# Designing a minibinder for a DUF6817 protein

The target is a DUF6817 domain-containing protein from Planctomycetia: MPDPIYKQMTAFLVSEGIGDLSHTGKTYMGHLLAVHRFLEEQGCCLDVCRAGLFHSIYGTEEFQRFQLPLERRGDVRALIGERAERIAYLNCAMDRASFDIALSRNEPPYPMRDRLTGSEVLIDREDFDDLCRLHLYDWLEQVPRSRRGYSYRRAGYRSIAERLGADAVAAYDRVFATEPSTTA

The starting design is a 65-residue minibinder: MKTVEILYKLDKIIMKIIMREIEEVKKDKDLDPKRKEKRVDELIDLLEYVEITFDEWIRRLRAGN

Co-folded model of the target and the binder:
């Protein structure tokens, strides 16, 4: 079912002046639309799909060419909903090293450093699994175009997929099936 | 220049043009709000169509189709 606010979300992002930004061979907007579509195709819930479109709105550890000020979080929550905004925020605030440590935990809570505030956040299982989905599918969407290539964090992304289950592993395998042969 | 490289470049050009038009429509003080909303909606439909079309085209070329 199409998201009834899809056009309002897209219009919001265009209005913030992202039009000239590039990301991994696409416009930045193109990347956001592609991640959103990837999440929908994987059957992710509405909050996760919305978070996908906004997944770097405050900047991430790896991408800081656009950063909506944190004072504007209320505007984003009003637009996409509290849970969708919380998942987008967690993706932006993610300290990658602490996230990787949290991945090794079998049970909640999942502690992660919030790089934007310097604090630790404790994440419940549902939000952590959806953060994992967002993180994994953001990468899977861009792998064939990425200068880092298929080898970048291969074991780590595979383990995220395995944590999430069969659907995520199938998505991972479909994307990684496009890796060129290494034959000379 | 390989075909995939050309398609990436065309995709970026077309996407940027559409986004600039969305911004121009939103800035237009002479356009009534209802027409402005309709025009922006049409441009967002086009933006999505372009993104999907180029993505599918590139994917098929990588698969050798």

Two binder helices lie across the site. Helix 1 runs along a target loop containing Asp20, Lys26 and Thr27 and reaches the helical residues Val14 and Ser15. Helix 2 crosses a helical surface formed by target Tyr6, Lys7, Leu33 and Arg37, ending near Pro144.

Every structure and outcome here comes from prediction, with no measurement behind it. Each round makes substitutions in the template, meaning the best binder design so far.

## The Leu33 surface and its surroundings

Problem: Round 1 makes Lys16Gly in helix 1, with Leu47Arg and Glu48Gly in helix 2. How does the design fare?

Solution: By the model, it is far less likely to bind, and the template stays. Binder Lys16 originally rests against target Asp20 and Thr27, Leu47 against Leu33, and Glu48 against Tyr6. The variant has no reliable placement. Plausibly, arginine brings charge onto a nonpolar patch while the flexible glycines weaken both helices.

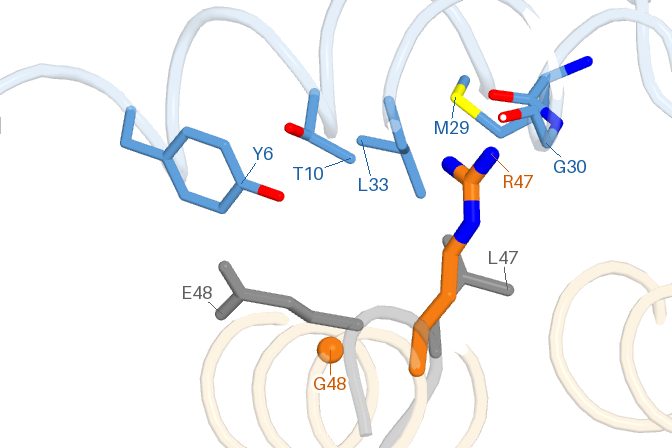
Leu47Arg and Glu48Gly overlaid on the earlier pose near target Tyr6 and Leu33, with old side chains gray, new ones orange and target residues blue. Each close-up shows one of several predicted models, with close polar atoms joined by dashes; only those that persist from model to model count as bonds in the text.

Problem: What follows in round 2 from Lys12Met and Lys26Gln in helix 1, plus Asp41Asn in helix 2?

Solution: The model finds this design more likely to bind, and all three substitutions enter the template. Met12 keeps the contacts with target Lys26 and Thr27 and adds Gly25. Gln26 trades a hydrogen bond to target Ser15 for one to the Ala11 backbone, while Asn41 still meets target Lys7. Removing a positive charge beside target Lys26 may help, though no substitution is tested alone.

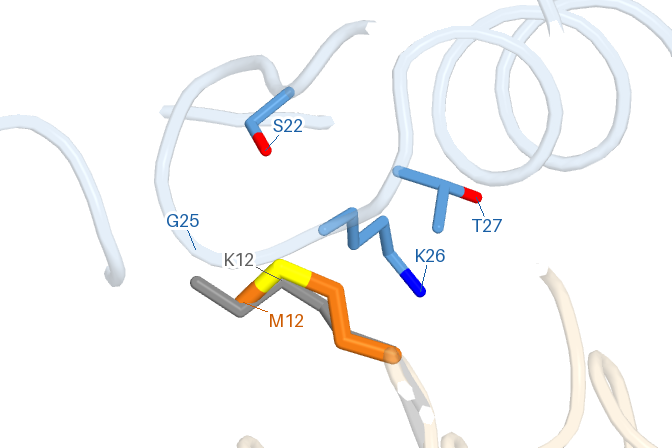
Lys12Met beside target Gly25, Lys26 and Thr27.

Problem: Round 3 puts Leu47Met, Glu51Lys and Asp55Lys into helix 2. What happens?

Solution: Binding becomes far less likely in the model, so none is kept. In the template, Leu47 touches target Leu33, and Glu51 and Asp55 each form salt bridges with target Lys26 and Arg37. The variant cannot be placed with confidence, probably because its new lysines would face that positive pair.

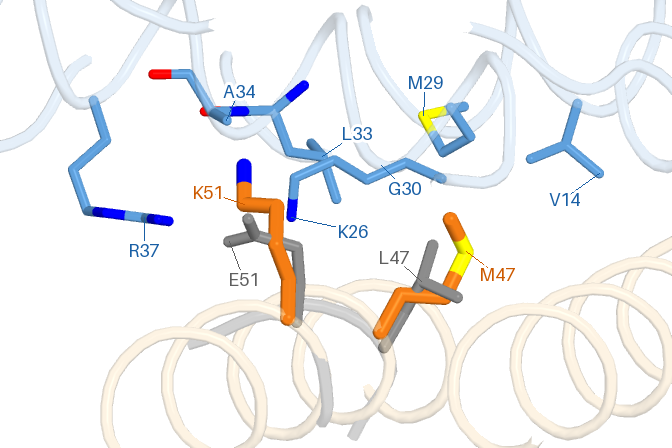
Glu51Lys and Leu47Met overlaid on the earlier pose near target Lys26, Leu33 and Arg37.

Problem: How do Tyr8Gln in helix 1 and Glu48Val in helix 2 affect round 4?

Solution: The pair makes binding more likely, by the model, and both are carried forward. Val48 retains glutamate's contact with target Tyr6 and also reaches Leu33. Tyr8 lies against target Arg145, whereas Gln8 only grazes Arg145 and Gly25. A nonpolar side chain between tyrosine and leucine is a reasonable explanation, but the two substitutions share the credit.

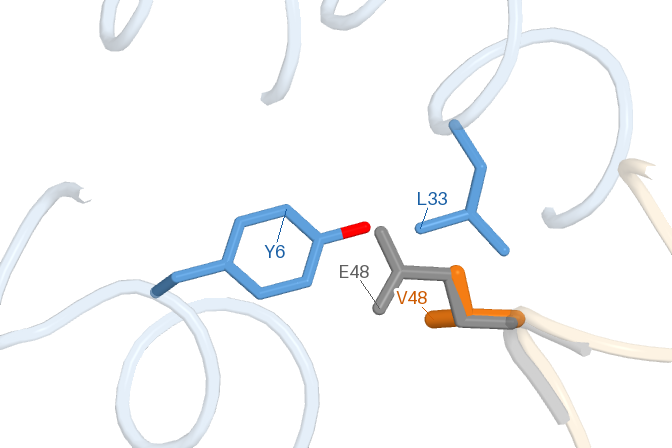
Glu48Val with target Tyr6 and Leu33.

## The Thr27 loop and the helices beside it

Problem: Round 5 combines Met12Gln and Glu23Gln in helix 1 with Arg35Glu in helix 2. Where does that leave the design?

Solution: It is about as likely to bind, by the model, and the template stands. Gln12 adds a hydrogen bond to target Ser22, and Gln23 one to the Val14 backbone, while binder Lys16 loses target Asp20. Position 35 has no lasting contact either way. Exposed hydrogen bonds may gain little because they replace bonds to water.

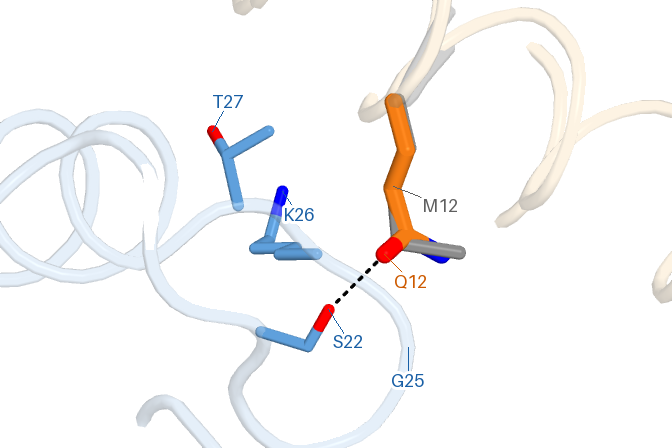
Met12Gln near target Ser22, Lys26 and Thr27.

Problem: What do Met12Asn, Met15Thr and Gln26Tyr, all in helix 1, do in round 6?

Solution: They leave the design far less likely to bind in the model and are dropped. Asn12 gains a hydrogen bond to the target Thr27 backbone, and Thr15 still touches Thr27, but Tyr26 loses the bond to target Ala11. On helix 2, Val48 and Glu51 both lose target Leu33, and Glu51 loses its salt bridge to Arg37. Changes in one helix may thus unsettle the other.

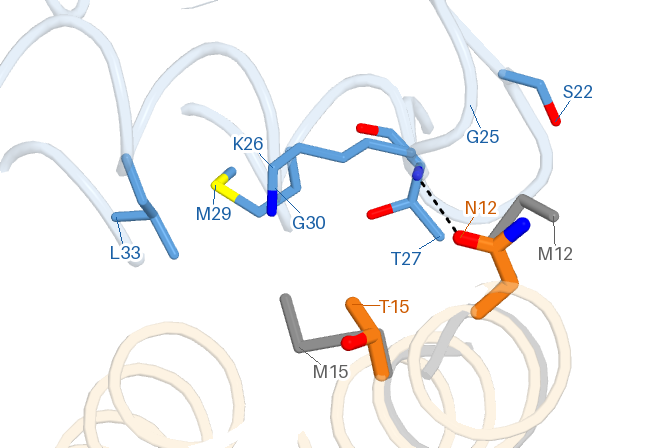
Met12Asn and Met15Thr near target Lys26, Thr27 and Leu33.

Problem: Round 7 introduces Ile44Pro and Glu51Ile in helix 2. What is the result?

Solution: The model rates binding far less likely, and the template is unchanged. Ile44 normally sits against target Lys7, Thr10 and Ala11, while Glu51 pairs with target Lys26 and Arg37. No dependable pose emerges. Proline tends to break helices and isoleucine cannot form salt bridges, so either could be responsible.

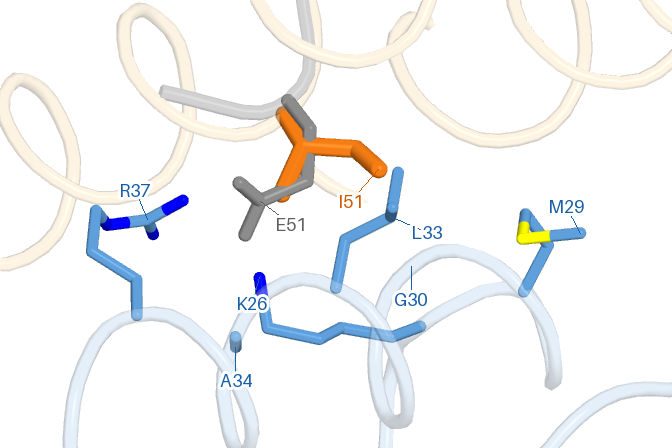
Glu51Ile overlaid on the earlier pose near target Lys26, Leu33 and Arg37.

## Around Asp20 and Arg37

Problem: How does round 8 turn out, with Val4Ile, Gln8Arg and Glu23Gln in helix 1?

Solution: The modelled likelihood of binding hardly moves, and nothing is adopted. Position 4 stays off the interface, Arg8 makes fuller contact with target Arg145, and Gln23 hydrogen bonds to target Asp20 and the Val14 backbone. Binder Arg62 gains a bond to target Tyr150, while binder Lys16 loses Asp20. Extra polar contacts need not add up to an advantage.

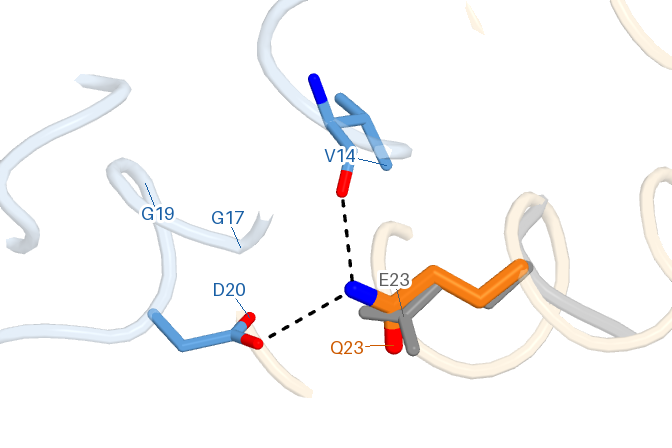
Glu23Gln beside target Val14 and Asp20.

Problem: Round 9 tries Glu23Lys and Gln26Met in helix 1, with Asp55Asn in helix 2. What comes of it?

Solution: Binding is about equally likely by the model, so the template remains. Lys23 forms a salt bridge with target Asp20, which binder Lys16 relinquishes. Met26 lies against target Ala11 and Ser15 without the hydrogen bond. Asn55 gives up the salt bridges to target Lys26 and Arg37, and binder Ile52 loses Arg37. Gains may offset losses, or the bridges from Asp55 may matter little.

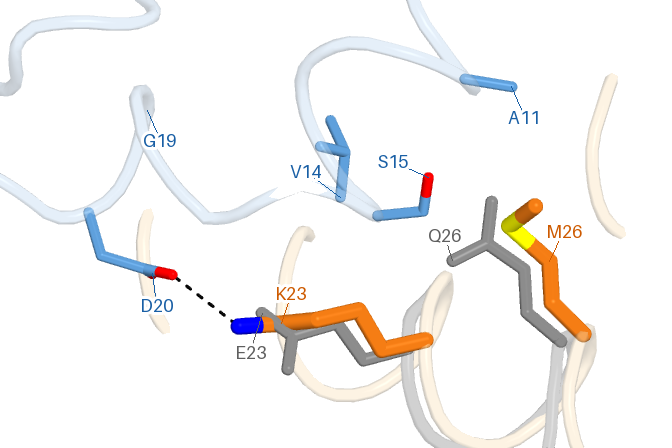
Gln26Met and Glu23Lys near target Ala11, Ser15 and Asp20.

Problem: What is the effect of Gln8Asp, Asp11Glu and Lys16Glu along helix 1 in round 10?

Solution: This variant is far less likely to bind, by the model, and is set aside. Asp8 only brushes target Gly25. Glu11 gains a salt bridge to target Lys26, but binder Asp55 loses its own. Glu16 gives up lysine's packing against target Asp20 and Thr27, and binder Glu23 now lies close to Asp20. Too much negative charge around that aspartate is a plausible cause.

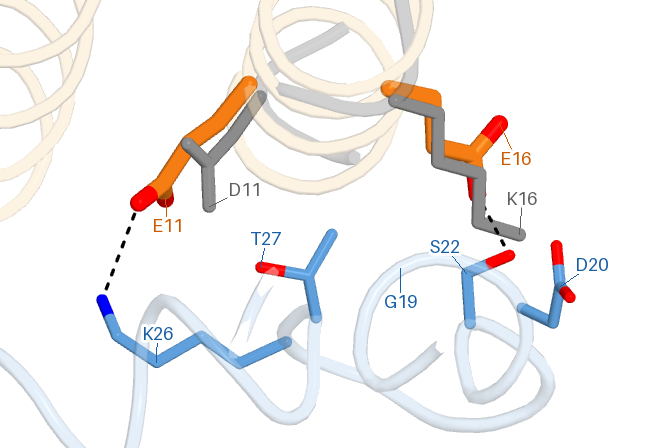
Lys16Glu and Asp11Glu near target Asp20, Lys26 and Thr27.

Problem: Round 11 pairs Asp11Asn in helix 1 with Ile52Val in helix 2. How does it compare?

Solution: The model sees much the same chance of binding, and neither is retained. Asn11 loses only a faint contact with target Lys26, and Val52 meets target Arg37 as isoleucine does. The smaller branched side chain seems sufficient.

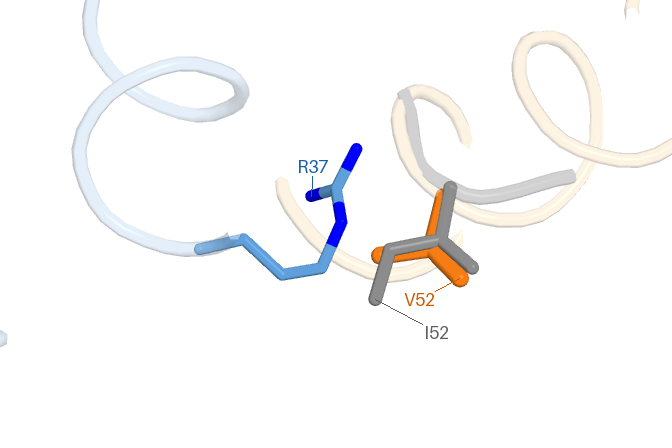
Ile52Val against target Arg37.

Problem: In round 12, helix 1 receives Lys16Ile and Glu23Tyr. What should we expect?

Solution: Binding is less likely, according to the model, and the template holds. Ile16 keeps target Thr27 but loses Asp20. Tyr23 only skims target Val14 and Ser15, and binder Gln26 slips off Ser15. Earlier rounds tolerate losing the Asp20 contact, so the cost may come from removing lysine's charge or from accommodating a bulky ring.

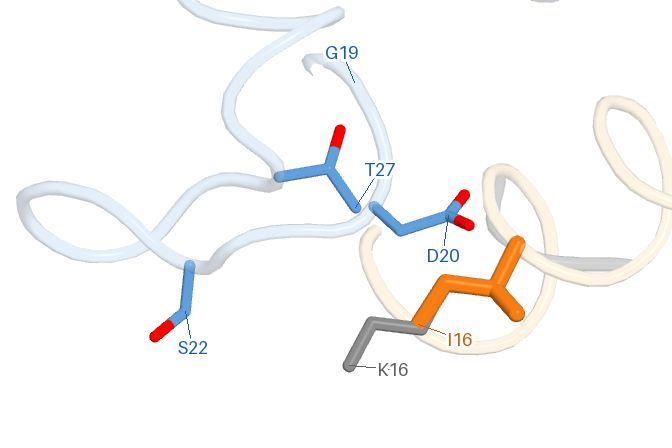
Lys16Ile near target Asp20 and Thr27.

## From the loop across Val14, Met29 and Leu33

Problem: Round 13 brings Met12Gln and Ile13Thr to helix 1 and Arg59Lys to helix 2. How does the prediction respond?

Solution: By the model, the design is about as likely to bind as the template, which stays. Gln12 again hydrogen bonds to target Ser22 while keeping Lys26 and Thr27. Binder positions 13 and 59 make no persistent contact before or after. Glutamine appears to be an adequate stand-in for Met12.

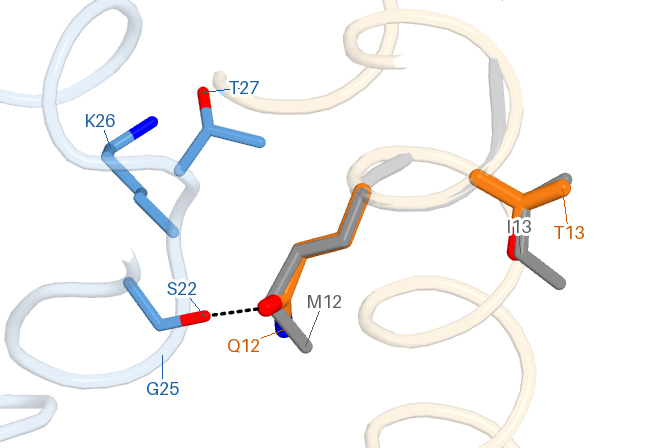
Met12Gln and Ile13Thr with target Ser22, Lys26 and Thr27.

Problem: What happens in round 14 with Met19Leu and Gln26Arg in helix 1 and Ile52Phe in helix 2?

Solution: The model judges the variant far less likely to bind, and it is discarded. Met19 spans target Val14, Gly19, Thr27 and Met29, but leucine reaches only Val14 and Met29. Arg26 loses the bond to target Ala11. Phe52 gains target Leu33 as binder Leu47 loses it, and binder Ile44 leaves target Lys7. Leucine's shorter reach and crowding by phenylalanine could both contribute.

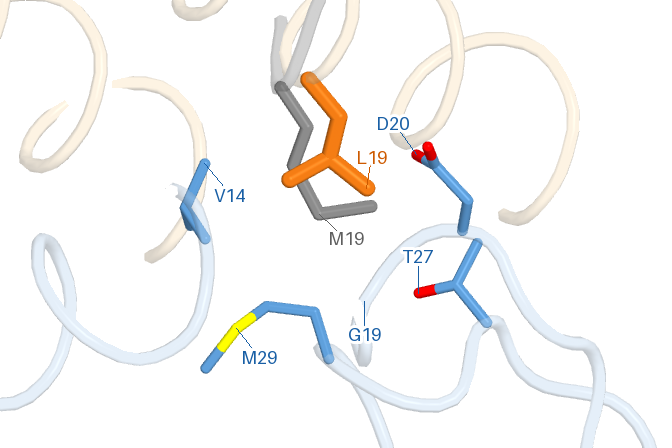
Met19Leu among target Val14, Gly19, Thr27 and Met29.

Problem: Round 15 makes Met19Arg in helix 1, with Leu47Ile and Arg62Glu in helix 2. What is the verdict?

Solution: Binding is far less likely by the model, so the template is kept. The binder shifts, with Arg19 bonding to target Asp20 and the Gly19 backbone while abandoning Val14, Thr27 and Met29. Ile47 meets target Val14 instead of Leu33, and Glu62 scarcely reaches target Pro144 and Arg145. Binder Lys16 and Ile22 lose their contacts too. The new polar bonds apparently cannot replace the original packing.

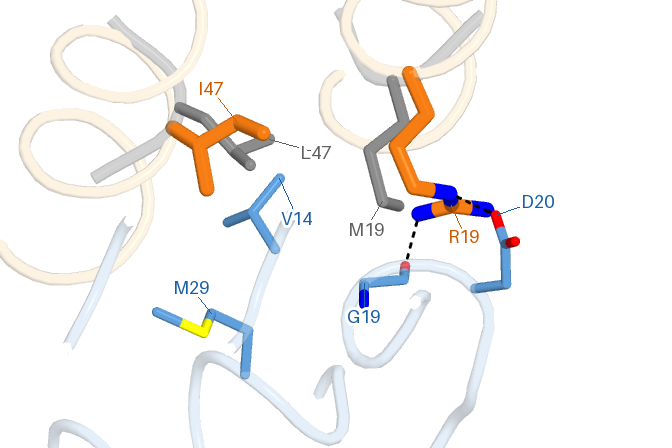
Met19Arg and Leu47Ile near target Val14, Asp20 and Met29, with the old binder overlaid on the new pose.

Problem: How do Met12Thr and Glu23Val in helix 1 play out in round 16?

Solution: They leave the modelled chance of binding about level and are not carried forward. Thr12 keeps target Thr27 but loses Lys26, and Val23 has only glancing contact with target Val14 and Ser15. Binder Gln26 loses target Ala11 and Ser15, while Gln8 settles against target Gly25. The lost contacts seem dispensable here.

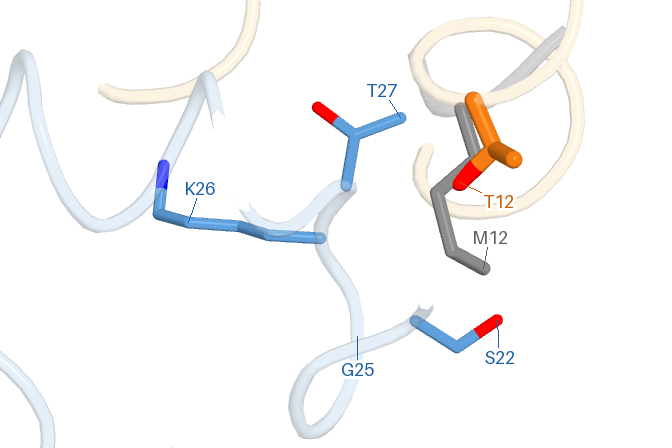
Met12Thr beside target Lys26 and Thr27.

Problem: Round 17 places Leu47Lys and Val48Gln in helix 2. What do they do?

Solution: They make the design far less likely to bind, by the model, and both are rejected. In the template, Leu47 and Val48 cover target Leu33, with Val48 also touching Tyr6. The variant finds no trustworthy pose, which suggests that burying these charged and polar groups together is too costly.

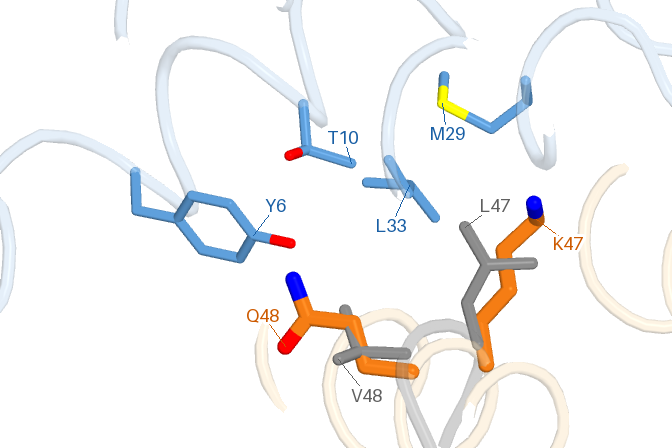
Leu47Lys and Val48Gln overlaid on the earlier pose near target Tyr6 and Leu33.

## The whole interface

The best design overall comes from round 4 and carries Tyr8Gln, Lys12Met, Lys26Gln, Asp41Asn and Glu48Val: MKTVEILQKLDMIIMKIIMREIEEVQKDKDLDPKRKEKRVNELIDLLVYVEITFDEWIRRLRAGN

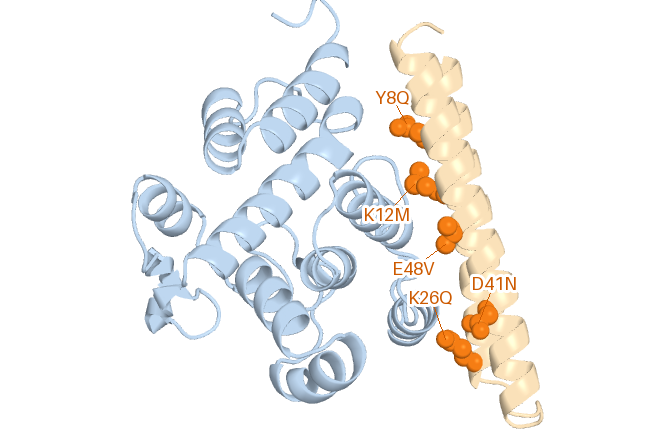
The final complex, with the target pale blue, the binder pale orange and side chains that differ from the start as orange spheres.

The predictions favor a nonpolar center. Binder Met19 reaches between target Val14, Thr27 and Met29, Ile44 rests on Lys7, Thr10 and Ala11, and Leu47 and Val48 cover the Leu33 and Tyr6 patch. Around it they favor complementary charges: an acid at binder position 51 facing target Lys26 and Arg37, and lysine at 16 near target Asp20. Binder Asp55 adds salt bridges but can give way to asparagine in one combination. Because the substitutions come in groups, these individual roles are inferences.

The edges allow more variety, with methionine, glutamine or threonine at binder position 12, glutamate, glutamine, lysine or valine at 23, and isoleucine or valine at 52. The predictions favor avoiding charge at 19 or 47, lysines at 51 and 55, added acids near target Asp20, and glycine or proline within the contacting helices. A new hydrogen bond or salt bridge is not expected to make up for disturbing the packed center.